Student: A phenylalanine on the surface of bacterial acyl-CoA-binding protein stands out at the site this 94-residue minibinder covers.

The target is: MSDLQARFEEAVAQSKTLPERPDNFTLLRIYALFKQGTEGDVSGTRPGMTDFVGRAKFDAWEMLKGKSKEEAQEAYVALVDELKG

The starting binder is: SVNLKKVFDVMEEMSKIPENDEEKFSKKFKEVLKLLIKAAKKGEDPKFTRVFLKIIKDVYMEMFSEEERDPEFLKLLKEAEKEIAKAEIAAANN

Here is the predicted structure of the unmutated complex.
């Protein structure tokens, strides 16, 4: 397991035990970085017309297209570290 | 990202509106556009501001036929597109 992979897995666990629940926009950013860091570039079909949350999630992930899994994992770790205080 | 936080919160509320309650949707669409204009003017993350604008515009145009579209919505949309474009140019210079 690489050093980054270990830090990423730790950050994922920590994101579930944050002292305060982040606002919904921050949660959207966390989601997008997680998807890019685990699955790479956006795939699948864009969610349906009135699924505003689903569309926001899909499009936020799409914004990260071209960022390597490693780069997304580093950004995820940094964001979770910031949220831990 | 004060205004973008509010945009996402309103979009979450909109996901719960029954699809046949067009009047309630119409009010929320305009509320989101006003927040996006504020976000753009303050330089809040222009990439996310553009993403939210695209979502709102696409859904509105799918939900309301050309005859049903609210002139106030279209005016706000034009203003939002102008302000977001300005914000994107300012961000590109940094």

How are its variants compared?

Tutor: Each round makes one or more substitutions in the running best and is ranked against it. All structures and outcomes come from computer predictions of the interface, not from measurements.

Student: What does M11L do in the binder's first helix?

Tutor: It is predicted to boost binding and is carried forward. Leucine packs against that phenylalanine, target F52, as methionine does, while binder I56 loses touch with the ring. The less flexible leucine may fit better, though the contacts alone don't explain the gain.

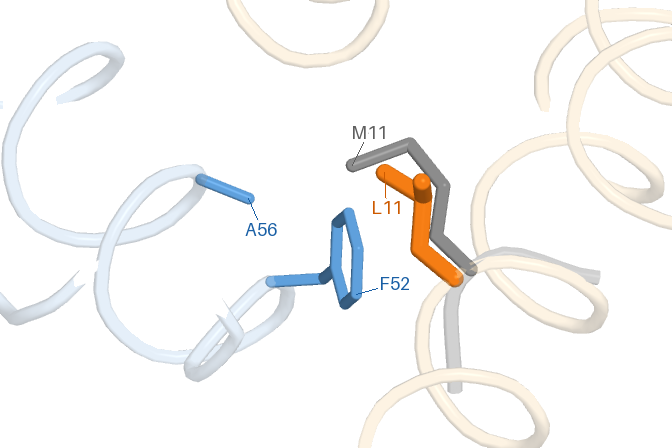
M11L beside target F52 and A56, with the old side chain gray, the new one orange and target residues blue. In every panel, a dashed line is a polar contact in that particular model; the text counts only contacts that most of the models share.

Student: And F8A, one turn away?

Tutor: The ranking hardly moves, so the running best keeps F8. Its ring touches target N24, F25, L28 and A56, whereas alanine reaches only N24 and F25. The extra reach seems dispensable.

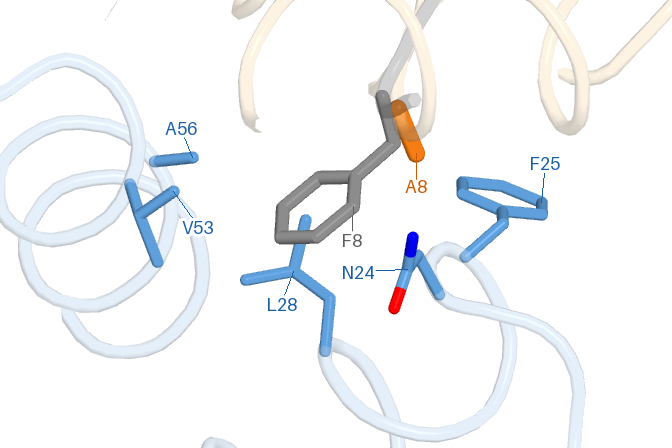
F8A among target N24, F25, L28, V53 and A56.

Student: What about V51A in the third helix?

Tutor: It ranks lower. Valine rests against target D59 and M63, which alanine only grazes, so the missing methyl groups probably supply useful packing.

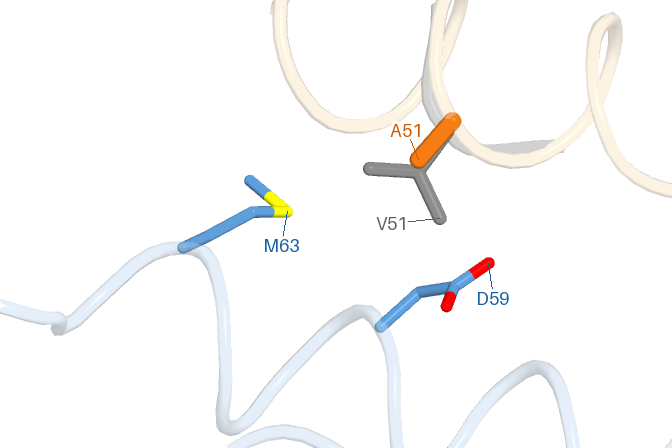
V51A near target D59 and M63.

Student: Farther along that helix, how does V59S fare?

Tutor: It is predicted to bind far better and becomes the running best. Serine preserves valine's packing against target M49 and F52, and adds hydrogen bonds to the target's M49 backbone and R55. Its hydroxyl likely satisfies polar groups that valine can only cover.

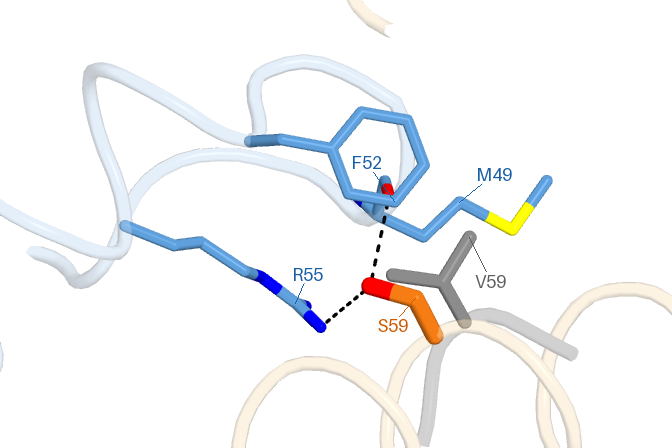
V59S with target M49, F52 and R55.

Student: What happens with L11I?

Tutor: The modelled interface deteriorates, so leucine stays. Isoleucine still meets target F52 and adds V53, while binder E12 gains packing against target N24. Those contacts don't account for the decline; perhaps a side chain that branches next to the backbone suits this helical position less well.

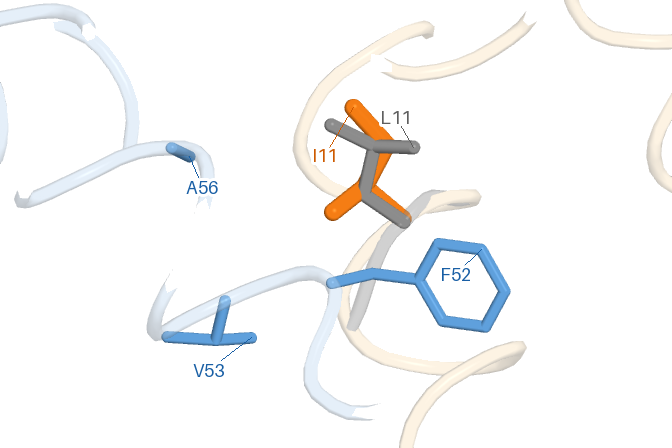
L11I beside target F52, V53 and A56.

Student: And S15N, also in the first helix?

Tutor: Predicted binding is about the same, and serine remains. Both residues hydrogen-bond to the backbone of target F52 and V53. Asparagine also bonds to target D51 and packs against D51 and V53, but the cost of removing water from its amide may cancel any benefit.

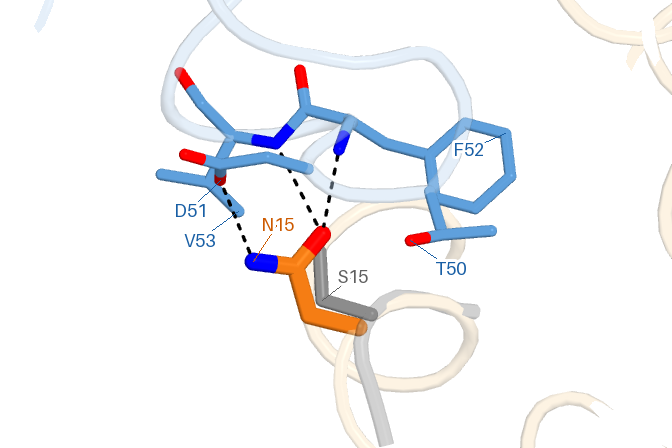
S15N alongside target T50, D51, F52 and V53.

Student: Does reversing a charge with E22K matter?

Tutor: It ranks about level and is not kept. Neither side chain at this second-helix position has a lasting contact with the target, which probably explains the indifference.

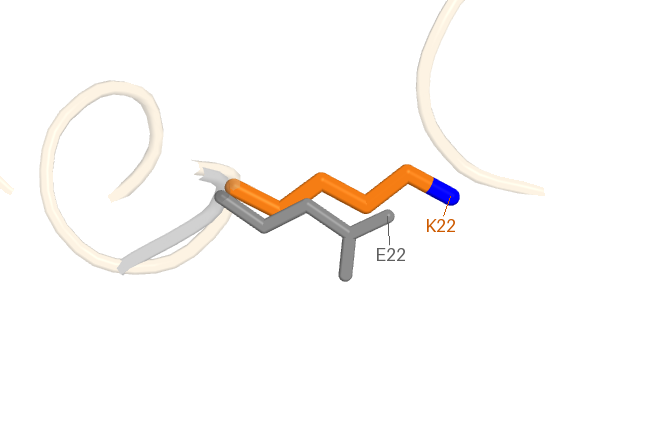
E22K, with no target residue near enough to show.

Student: How do K5E, F48V and V51L do together?

Tutor: This variant is expected to be a weaker binder. In the first helix, K5E turns a salt bridge with target D23 into a meeting of negative charges. In the third, binder F48 spans target F25, L28, R29, A60 and M63, but valine reaches only F25. Leucine at binder position 51 adds target A60 to the existing contacts.

Elsewhere, binder F8 loses target A56, binder F52 loses target L28, and binder E12 loses its hydrogen bond to target N24. Repulsion and reduced packing are both plausible causes, but no single substitution can be blamed.

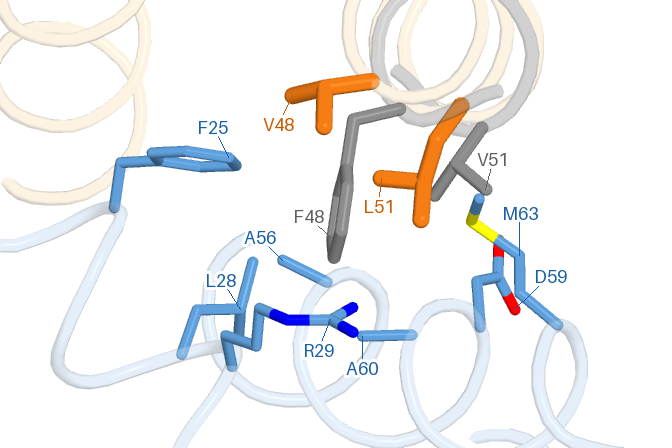
F48V and V51L among target F25, L28, R29, A56, D59, A60 and M63.

Student: What about an aromatic ring, with S15Y?

Tutor: That is predicted to diminish binding. Tyrosine leans against target D51 but gives up serine's hydrogen bonds to the backbone of target F52 and V53. Its hydroxyl presumably sits too far out to replace them.

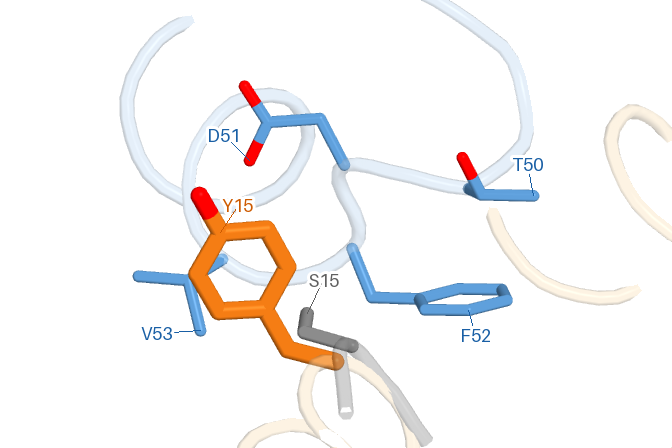
S15Y near target T50, D51, F52 and V53.

Student: And L4G, near the start of the first helix?

Tutor: It ranks far lower. Leucine lies against target F25, while glycine makes no stable contact. Binder S1 and K5 also lose that ring, and binder S15 loses its bond to the target's F52 backbone. Glycine may loosen the helix as well as removing a hydrophobic contact.

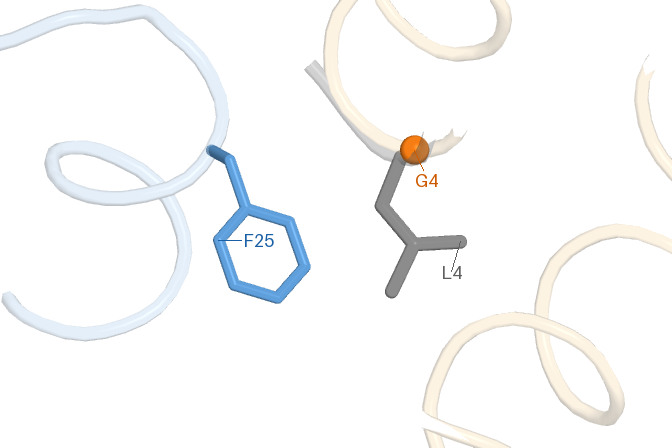
L4G beside target F25.

Student: What does E19K do in the loop after that helix?

Tutor: The modelled interface is about as good as before, and glutamate stays. Its hydrogen bond to target T50 gives way to a glancing touch from lysine, suggesting that this bond contributes little.

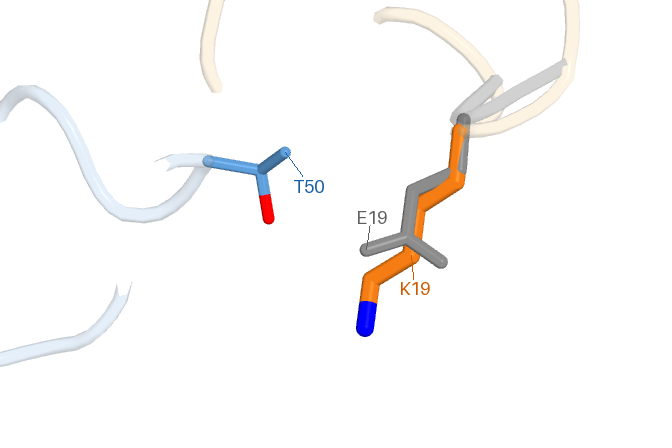
E19K next to target T50.

Student: How does F48L fare on its own?

Tutor: It is predicted to bind far worse. Leucine retains target F25 but loses L28, R29, A60 and M63. Hydrophobicity alone appears insufficient here: bridging these two target helices seems to take the breadth of a ring.

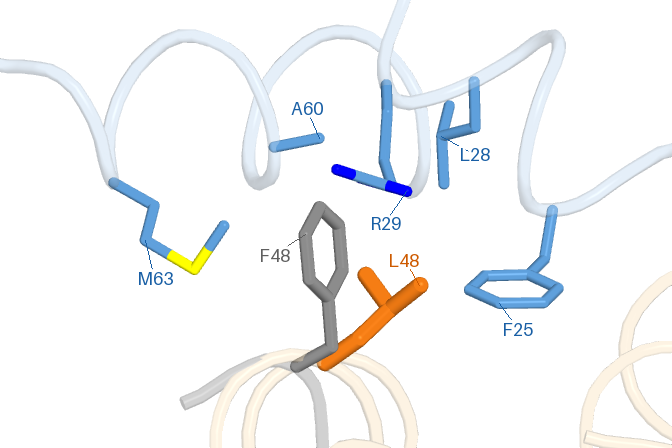
F48L among target F25, L28, R29, A60 and M63.

Student: And F52Y, in the binder's third helix?

Tutor: It ranks lower. Phenylalanine packs against target F25 and L28, but tyrosine keeps only F25. Binder F8 also loses target A56, and binder D9 loses its hydrogen bond to target N24. The hydroxyl may fit poorly in this nonpolar spot and shift its neighbours.

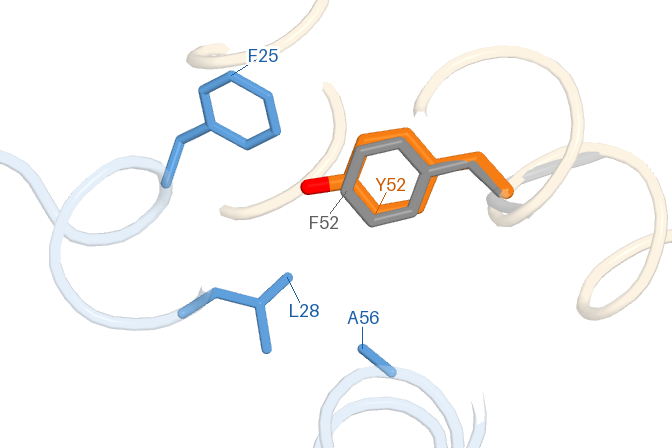
Binder F52Y with target F25, L28 and A56.

Student: What about K24A in the second helix?

Tutor: Expected binding is essentially unchanged, so the running best stands. Neither lysine nor alanine engages the target consistently, so there is apparently little to gain or lose.

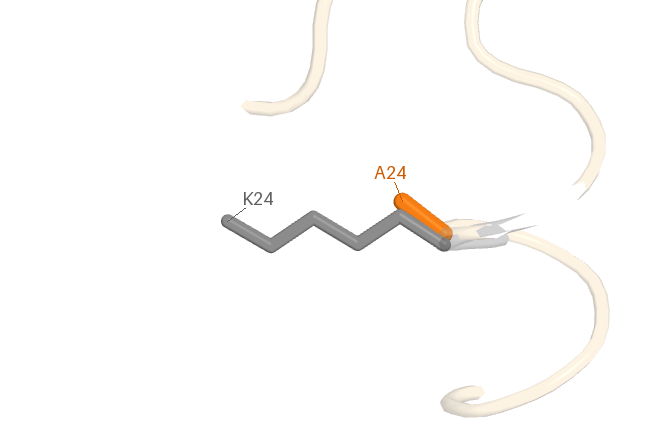
K24A, with no target residue within drawing range.

Student: What comes of combining F8A, F48Y and I55V?

Tutor: The modelled interface improves, and all three are carried forward. Binder A8 touches target N24 and F25, giving up the ring's contacts with L28 and A56. Binder Y48 holds on to target F25, L28, R29 and M63, though not A60. In the third helix, binder V55 keeps isoleucine's packing against target R55, A56 and D59 and adds F52.

Binder V51 also picks up target A60 and binder D58 packs against target R46, while binder E12 loses its hydrogen bond to target N24. F8A alone is neutral in an earlier background, but this round cannot assign credit to any one substitution.

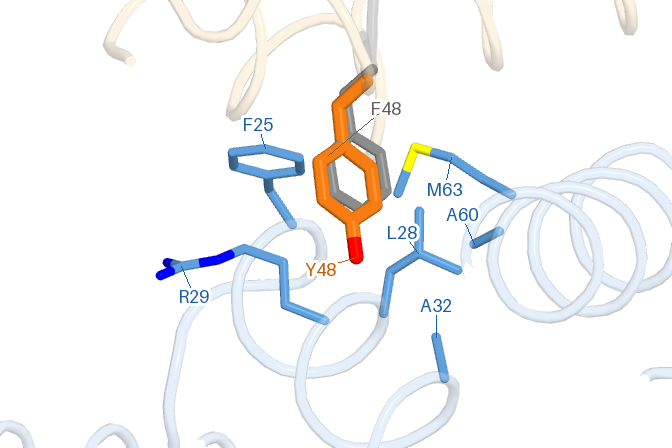
F48Y among target F25, L28, R29, A32, A60 and M63.

Student: And S15F, V55S and M63E together?

Tutor: That variant is expected to be a far weaker binder. Binder F15 trades serine's bond to the target's V53 backbone for contact with target D51. Binder S55 hydrogen-bonds to target D59 but abandons valine's packing against target F52, R55, A56 and D59. In the third helix, binder E63 packs against target M49, where methionine only brushes M49, T50 and F52. Binder K54 also gains a salt bridge with target E62. The lost packing and backbone bond may outweigh these additions, though their effects can't be separated.

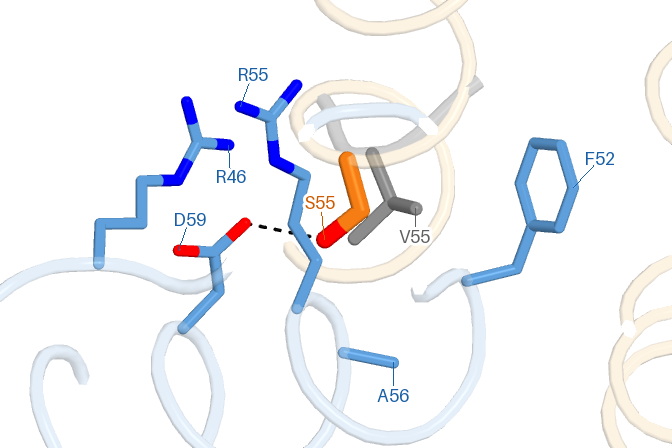
V55S with target R46, F52, R55, A56 and D59.

Student: Which design ranks highest overall?

Tutor: The one carrying F8A, M11L, F48Y, I55V and V59S, which is predicted to bind far better than the start.

Its sequence is: SVNLKKVADVLEEMSKIPENDEEKFSKKFKEVLKLLIKAAKKGEDPKYTRVFLKVIKDSYMEMFSEEERDPEFLKLLKEAEKEIAKAEIAAANN

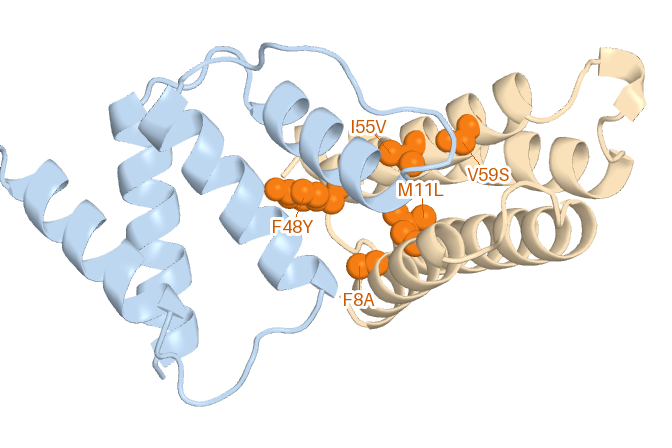
The whole final complex, with the target pale blue, the binder pale orange and side chains that differ from the start as orange spheres.

Student: So what does this target want from a binder?

Tutor: The predictions favor covering two hydrophobic patches. Around target F25 and L28, they favor leucine at binder position 4, an aromatic ring at 48 and phenylalanine at 52. Around target F52, they favor leucine at binder position 11, alongside binder M14, F25 and F29. Valines at binder positions 51 and 55 pack along the target helix that carries D59.

Beside the target's exposed backbone, the predictions favor small hydrogen-bonding side chains: serine at binder position 59, and serine or asparagine at 15. Binder positions 8, 19, 22 and 24 tolerate the substitutions tried.

In the binder, they disfavor glycine at 4, isoleucine at 11, a bulky ring at 15, an aliphatic residue at 48, alanine at 51 and tyrosine at 52. Glutamate at 5 and serine at 55 also look unfavorable, though that evidence comes only from combined substitutions.